Side-chain requirements of a minibinder against a coatomer WD associated region protein

A phenylalanine on one of the target's strands lay among leucine, isoleucine and other aromatic side chains, forming a nonpolar patch in a site that also held several basic residues. The target was a eukaryotic coatomer WD associated region domain-containing protein, possibly a single domain of it, and the binder was a minibinder of 66 residues. Every structure and binding outcome described here was computed, and none was measured.

The target sequence was: MFTKFETKSNRVKGLTFHPKRPWILASLHSGVIQLWDYRMGTLIDRFDEHEGPVRGVHFHNSQPLFVSGVVDIPPFIGRSQLKSDLMLCDDYKIKVWNHKTHRCLFTLLGHLDYIRTVQFHHENPWIVSASDDQTIRIWNWQSRTCISVNPAIDFYFRESLRLLLYHQYSLYH

The starting binder sequence was: SRSSEEWIEMAEEMADAAQSPDELQLAANLLLDLLDEDEDDDGEQEIVVVKGKNGFIVLVPLPVSQ

The predicted pose of the binder on its target:
């Protein structure tokens, strides 16, 4: 019982379902984010950014929003611009998009390494993110601020499980 | 590394075992983490939609068949 989609793109790094529509977001190693209709097998839209791999994507459950975790590689790291160009190093961003208007609304900054997973909280105006910087952050996307920073407990084997546990943790706080 | 059939079977087991949408998202994230341990980042992929007995769905990005 399976249906195949054909893609001519790079490796898929992140996947998520829309809660109500027959839609998938597929985020690629190239930085492209694709919106598919999985009943029709058609590409509905794409969000093409010249950035590094996008590993985390997630739809908001009611608003026309999705969130992504991306690497923004600064322009003009020249051949002799070595490790001393700290202020020009990669930025690890969380971007909030409106997929109805096709616009990135804003960016959340604070993570210090690759962002592996991002997820909207199911009720509160929060985003939960997990990063290789060994932190899990909770953000308020209405105020656009980081509201908590927590250490990752089971980093290597349980990063996705930890986001699920952080979802449960957020329900009790 | 696992064959496409093995990945599909694993996804079916996860879809059958899931009791909530949160558990499905966890299963999808776990599958992506396991697939990411394979080193072939420059190959083409297709998305396979795997449906469990309870109607839950898991997505599996698999290499294009040769």
């Amino acid at each position: 019982m399976f249906t195949k989609f054909e893609t001519k793109s790079n490796r898929v790094k992140g996947l998520t379902f829309h809660p109500k529509r027959p839609w998938i977001l597929a985020s690629l190693h190239s930085g492209v984010i694709q919106l598919w209709d999985y009943r029709m097998g058609t590409l509905i839209d794409r969000f093409d950014e010249h950035e590094g791999p996008v590993r985390g994507v997630h739809f908001h459950n009611s608003q026309p929003l999705f969130v992504s975790g991306v690497v923004d590689i600064p322009p003009f790291i020249g051949r002799s611009q070595l490790k001393s160009d700290l202020m020009l190093c990669d930025d690890y961003k969380i971007k909030v998009w409106n997929h109805k208007t096709h616009r990135c609304l804003f960016t959340l900054l604070g993570h210090l390494d690759y962002i592996r997973t991002v997820q909207f909280h199911h009720e509160n105006p929060w985003i939960v993110s997990a990063s290789d910087d060994q932190t899990i952050r909770i953000w308020n996307w209405q105020s656009r601020t980081c509201i908590s920073v927590n250490p990752a407990i089971d980093f290597y084997f349980r990063e996705s499980l930890r986001l699920l546990l952080y979802h449960q943790y957020s329900l009790y706080h | 590394s696992r064959s496409s059939e093995e990945w599909i079977e694993m996804a079916e087991e996860m879809a059958d075992a899931a009791q909530s949408p949160d558990e499905l998202q966890l299963a999808a994230n776990l599958l992506l983490d396991l697939l990411d341990e394979d080193e072939d980042d420059d190959g083409e992929q297709e998305i396979v939609v795997v449906k469990g007995k309870n109607g839950f769905i898991v997505l599996v990005p698999l290499p294009v068949s040769q």

In the starting model, the phenylalanine, target F17, was met by I57 and L59 from the binder's second strand. The binder's first strand paired with the target's N-terminal strand, with backbone hydrogen bonds from I47 to target F5 and from V49 to target T3. Along the binder's second helix, Q25 hydrogen-bonded to target T16, L32 rested on target G14 and L15, and D36 formed a salt bridge with target K13. Each variant carried one or more swaps in the binder and was compared with its parent, the best design at that point.

When L59A was introduced into the starting design, predicted binding improved greatly. On the second strand, the leucine had reached target L15, F17 and I24, whereas the alanine touched only F17. Contacts appeared elsewhere: binder Q25 met target H58, Q45 formed a backbone hydrogen bond with target T7, and I47 settled against that same threonine. The leucine had probably been too bulky for its place, and trimming it may have let the helix and first strand seat more closely. This variant became the parent.

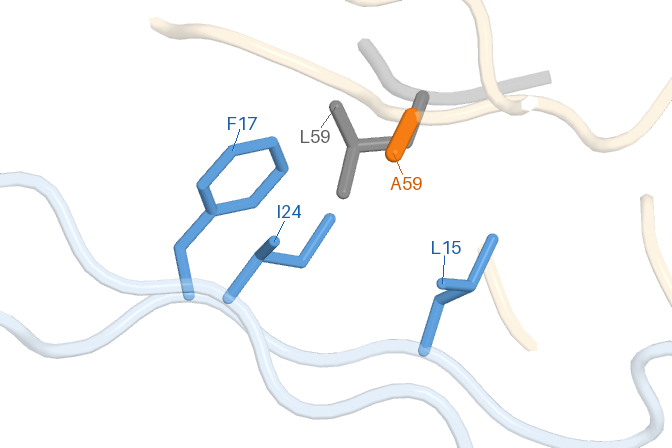
The L59A swap beside target L15, F17 and I24, with the old side chain in gray, the new one in orange and target residues in blue. Only one of the repeated predictions is pictured each time, with dashes for its possible hydrogen bonds; the text follows the consensus of the predictions, so the two can differ.

Under the D33E variant, the modelled interaction was essentially unaffected. The aspartate, on the second helix, had only grazed target R55 and R116, while the longer glutamate formed a salt bridge with target R158. Binder L26 gained contact with target L161, but E39 and V49 lost their packing against target R11 and T3, respectively. These changes may have cancelled out, and the parent was kept.

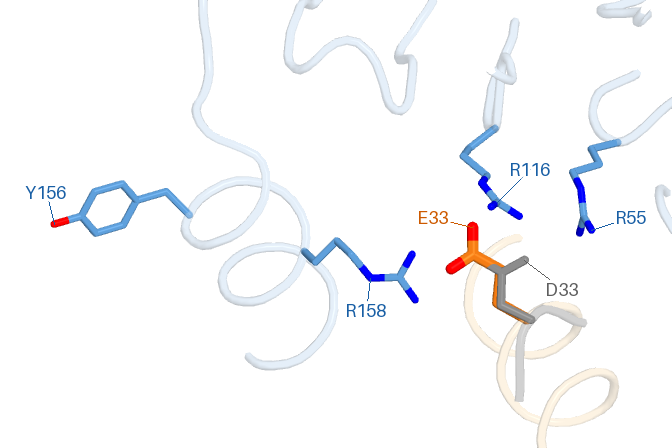
The D33E swap with target R55, R116, Y156 and R158.

Together, Q25E, I47N and I57L likely disfavored complex formation, and by a wide margin. The binder shifted on the target. Its E25 still hydrogen-bonded to target T16, but bonded to the backbone of F17 in place of L15 and no longer lay against H58 or Q119. On the first strand, N47 lost the isoleucine's backbone pairing with target F5 and its nonpolar packing, while on the second, L57 gave up target F17 and Y38. New contacts from binder W7 and P21 evidently did not compensate. The loss could not be assigned to any single swap, and none was retained.

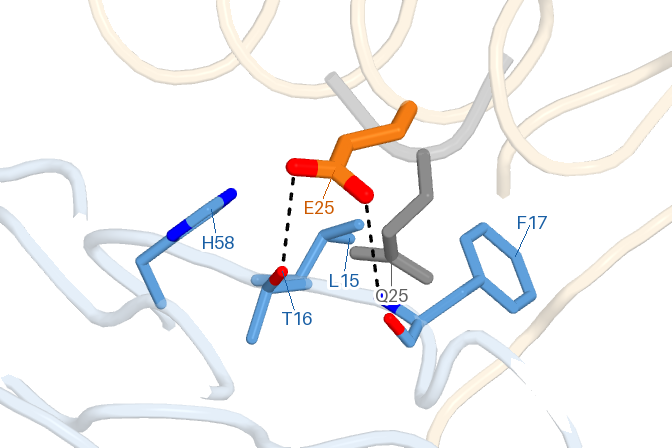
The Q25E swap near target L15, T16, F17 and H58, with the old binder laid onto the new pose.

Next E39D was examined, and computed binding was about the same. This loop residue kept its backbone hydrogen bond to target R11, although the shorter side chain no longer lay against the arginine. That packing appeared to contribute little, and the parent stood.

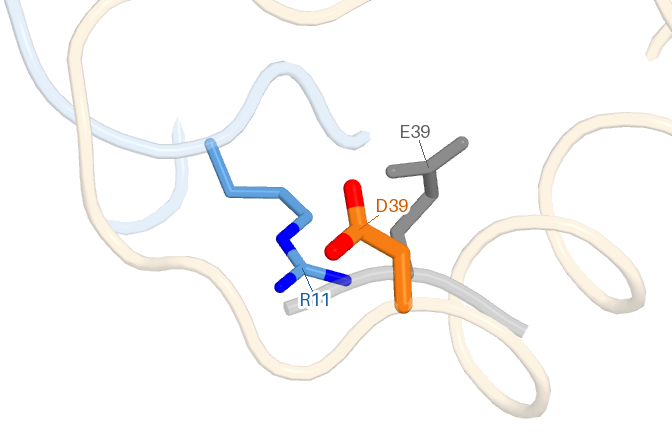
The E39D swap beside target R11.

G43Q against the parent was a tie in predicted binding. The loop glycine had brushed target S9 and N10, and the glutamine added only a glancing approach to target R11. Its amide found no steady partner, and the swap was not kept.

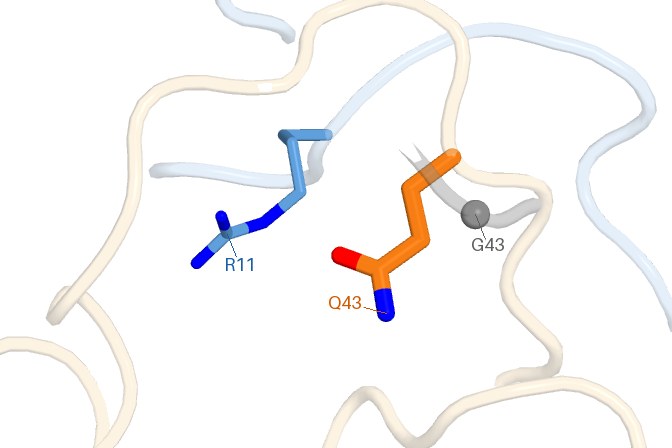
The G43Q swap beside target R11.

When V64I was introduced, predicted binding held steady. Both side chains, in the binder's C-terminal loop, rested against target E6. An extra carbon presumably offered little next to a charged residue, and valine remained.

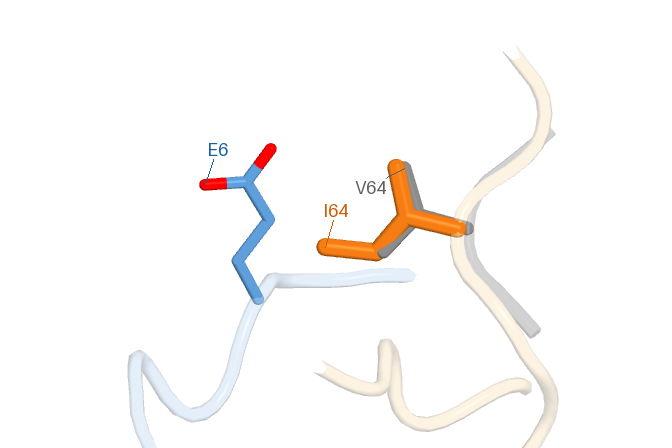
The V64I swap beside target E6.

Under the D42Y variant, the interaction was expected to be unaffected. The loop aspartate had been only marginally in contact with target N10, and the tyrosine made no lasting contact at all. The ring apparently had no surface to cover, and the parent was unchanged.

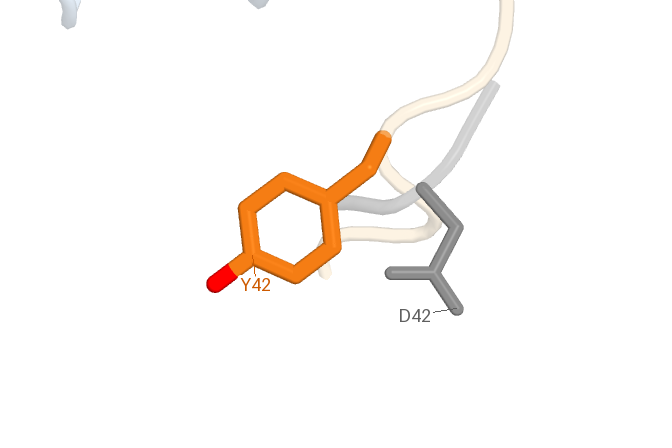
The D42Y swap, with no target residue close enough to be drawn.

Q25N was predicted to disfavor complex formation strongly. From the second helix, the glutamine had hydrogen-bonded to target T16 and to the backbone of target L15, while lying against T16, H58 and Q119. The asparagine held none of these contacts. Because the two residues carry the same amide and differ by one methylene, the result pointed to reach: hydrogen bonds have narrow distance requirements, and the shorter side chain probably could not meet them. Glutamine was retained.

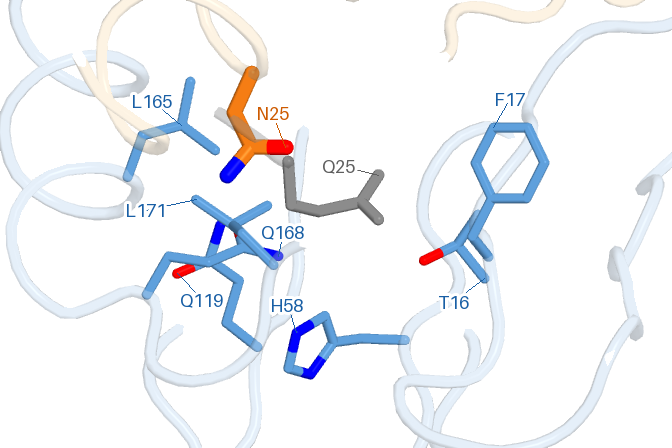
The Q25N swap among target residues including T16, F17, H58 and Q119.

V49W was then examined, and modelled binding was greatly diminished by it. The valine on the first strand had paired through its backbone with target F2 and T3 and touched T3 and F17. The tryptophan reached target F5, I24 and Y38, but that pairing disappeared, as did the backbone bonds from binder I47 to target F5 and from Q45 to target T7. Binder E12 did gain a hydrogen bond to target M1. The large indole seemed to enter the nonpolar patch at the cost of prying the strands apart, and it was discarded.

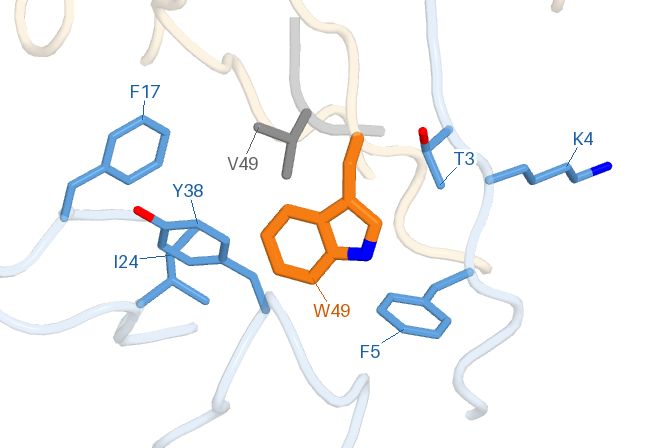
The V49W swap with target T3, K4, F5, F17, I24 and Y38.

In A59Y against the parent, the predicted advantage lay heavily with the parent. The alanine had sat against target F17, whereas the tyrosine variant could not be placed reliably on the target, leaving no new contacts to interpret. Crowding was a reasonable inference, since even leucine had fared much worse than alanine here. Alanine stayed.

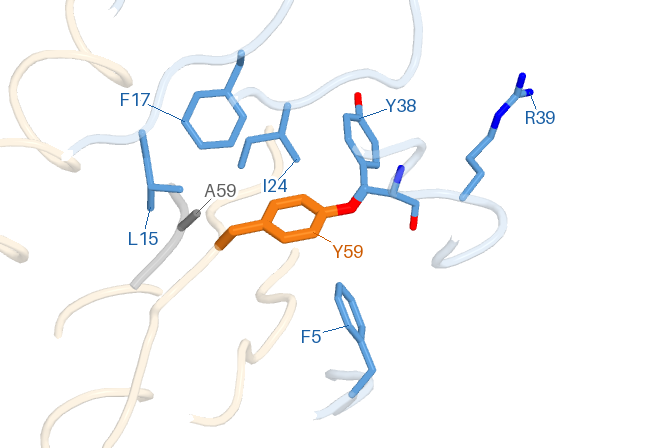
The A59Y swap with target F5, L15, F17, I24, Y38 and R39.

When N29E, I57M and A59D were introduced together, predicted binding declined sharply. In the parent, N29 on the second helix had skimmed target L15, T117 and Q119, I57 had covered target F17 and Y38, and A59 had touched F17. No trustworthy arrangement of the complex emerged for the variant. Burying an aspartate against a phenylalanine would be costly, but the other two swaps may also have contributed. All three were dropped.

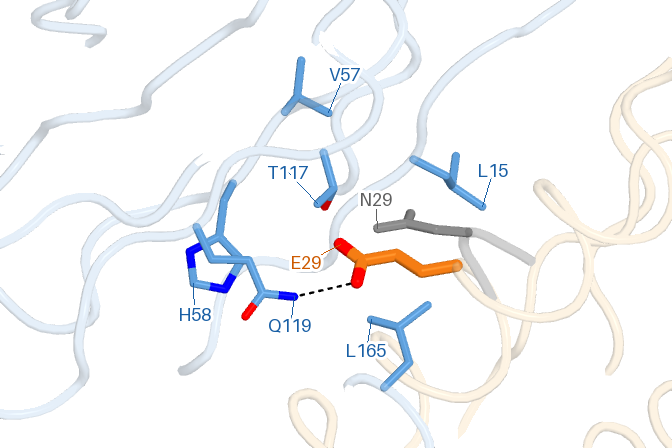
The N29E swap with target L15, V57, H58, T117, Q119 and L165.

Under the A28I variant, the modelled interaction was favored. The alanine on the second helix had made no steady contact, whereas the isoleucine extended to target L15 and F17. Binder V49 also gained contact with target Y38, although E39 let go of target R11 and V48 of target K4. The larger hydrophobic side chain probably filled vacant space over the nonpolar patch, which outweighed those losses. This variant, carrying L59A and A28I, became the parent.

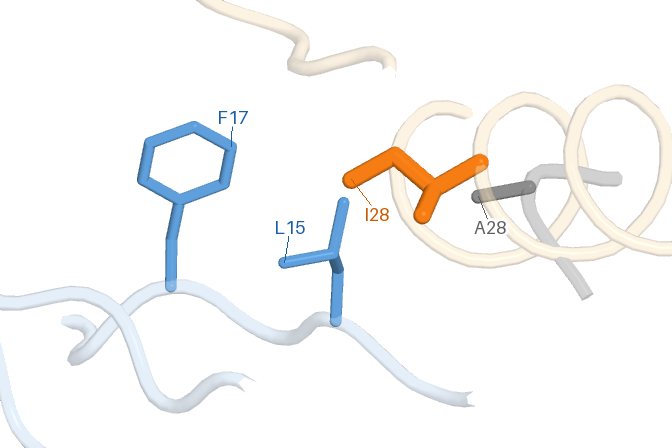
The A28I swap beside target L15 and F17.

D38E likely left complex formation unaffected. Neither acid, at the end of the second helix, engaged the target in any lasting way, and the charge was conserved. The swap was not carried forward.

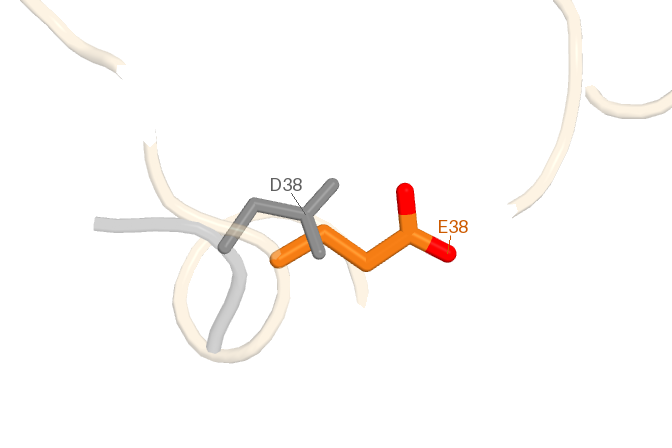
The D38E swap, with no target residue near enough to be shown.

Next I28M, L35Y and D36E were examined together, and computed binding was little changed. All three lay on the second helix. M28 kept the contacts with target L15 and F17 and added T16, suggesting that another sizeable nonpolar residue could serve there. Y35 lost the leucine's backbone hydrogen bond to target R11, though binder D41 gained one to that arginine. E36 retained salt bridges with target K13 and R55 but not R116, and binder P61 parted from target L15. Small gains and losses may have offset one another, and the parent was kept.

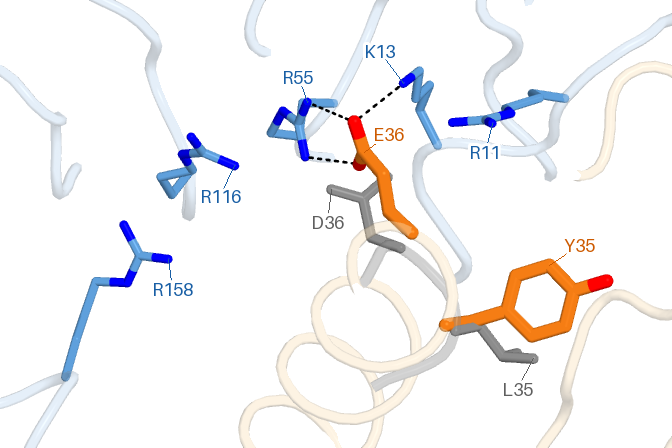
The D36E and L35Y swaps with target R11, K13, R55, R116 and R158.

A59I against the parent gave a large predicted advantage to the parent. Where alanine had touched only target F17, isoleucine reached L15, F17 and I24, just as the original leucine had. Binder I8 and V48 gained contacts with target F2 and K4, but I47 lost target L15 and V49 lost target F17. Bulk at position 59 again appeared to hold the first strand away from the target, so that more contact at one residue accompanied a poorer fit overall. The swap was rejected.

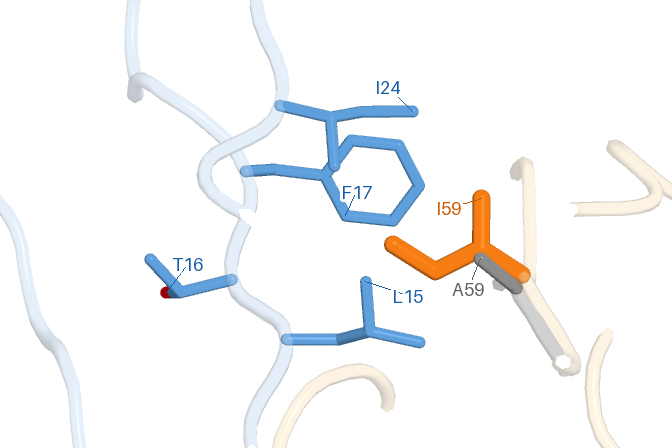
The A59I swap with target L15, T16, F17 and I24.

When D22A, L24V and I57F were introduced together, predicted binding improved. On the second helix, position 22 stayed clear of the target, and V24 came just within reach of target F17, where the leucine had made no steady contact. On the second strand, F57 kept the isoleucine's contacts with target F17 and Y38 and added F2. Binder K51 also met target F2, and E12 hydrogen-bonded to the backbone of target M1. A ring nestled among aromatic residues was the most plausible explanation, but no variant isolated it. All three swaps passed into the new parent.

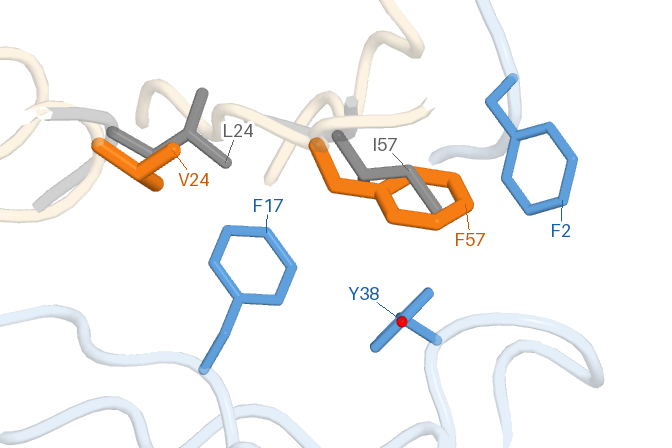
The I57F and L24V swaps with target F2, F17 and Y38.

Under the variant combining L26E, L30E and Q45W, the interaction was expected to be about the same. Neither new glutamate on the second helix engaged the target, and of the leucines they replaced, only L26 had grazed it, at R162. On the first strand, W45 preserved backbone pairing with target T7, extended it to S9 and lay against N10 and R11, but lacked the glutamine's hydrogen bond to target V12. Elsewhere, among other exchanges, binder D33 gained a salt bridge with target R55 while E46 lost one with target K4. This end of the strand seemed to tolerate bulk, and the parent stood.

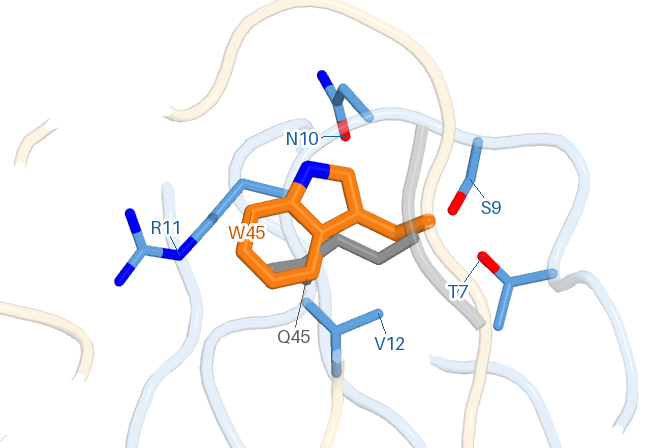
The Q45W swap with target T7, S9, N10, R11 and V12.

Q25V, I28E and E46D together were predicted to disfavor complex formation severely. V25 could not form the glutamine's hydrogen bonds to target L15 and T16. E28 still touched target L15 but lost F17, and brought a charge to the nonpolar patch. On the first strand, D46 kept the salt bridge with target K4 and added hydrogen bonds to the backbone of target T7 and K8, while binder Q45 lost its pairing with T7. Earlier variants made the two helix swaps the likelier causes, although their effects were not separated here. None was kept.

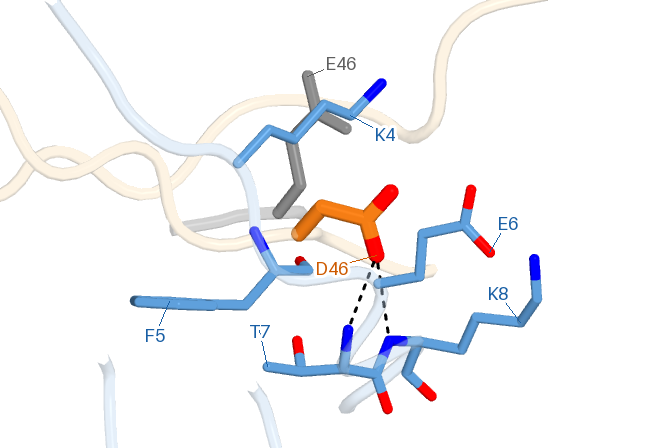
The E46D swap with target K4, F5, E6, T7 and K8.

The best design overall carried D22A, L24V, A28I, I57F and L59A. It was predicted to bind far better than the starting design, and its interface was modelled with confidence.

Its sequence was: SRSSEEWIEMAEEMADAAQSPAEVQLAINLLLDLLDEDEDDDGEQEIVVVKGKNGFFVAVPLPVSQ

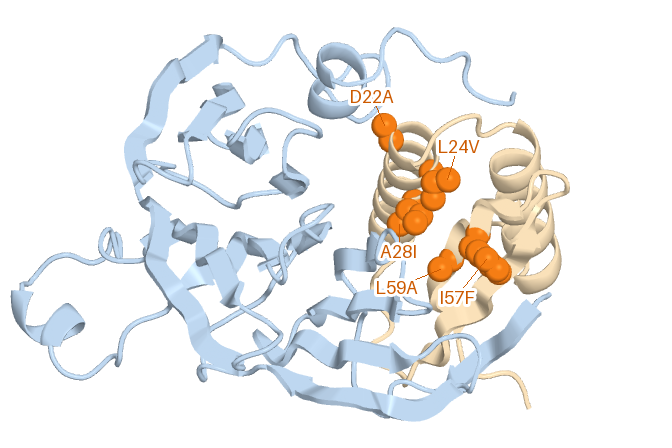
The whole final complex, with the target in pale blue, the binder in pale orange and the side chains that differ from the start as orange spheres.

Taken together, the predictions favored a binder that surrounded target F17 with nonpolar side chains of well-matched size. Binder position 59 did best as alanine, with leucine, isoleucine and tyrosine all far worse. Position 28 benefited from a larger hydrophobic residue, isoleucine or perhaps methionine, reaching target L15 and F17. Phenylalanine at position 57 sat well among target F2, F17 and Y38, although it was tested only alongside other swaps. The favored models also kept a glutamine at 25 to reach target T16 and the L15 backbone, an acid at 36 facing target K13 and R55, and strand pairing through positions 45, 47 and 49, with isoleucine and valine at the latter two.

The predictions argued against bulk at binder positions 49 and 59 and against shortening Q25. Less directly, they disfavored charge at 28 or 59 and a polar residue at 47. The swaps tried at 33, at 38 and in the binder's loops made little difference, even when one added a salt bridge. Predicted binding appeared to depend most on a close, uncrowded fit over the nonpolar patch, with the strand pairing and the glutamine's hydrogen bonds intact.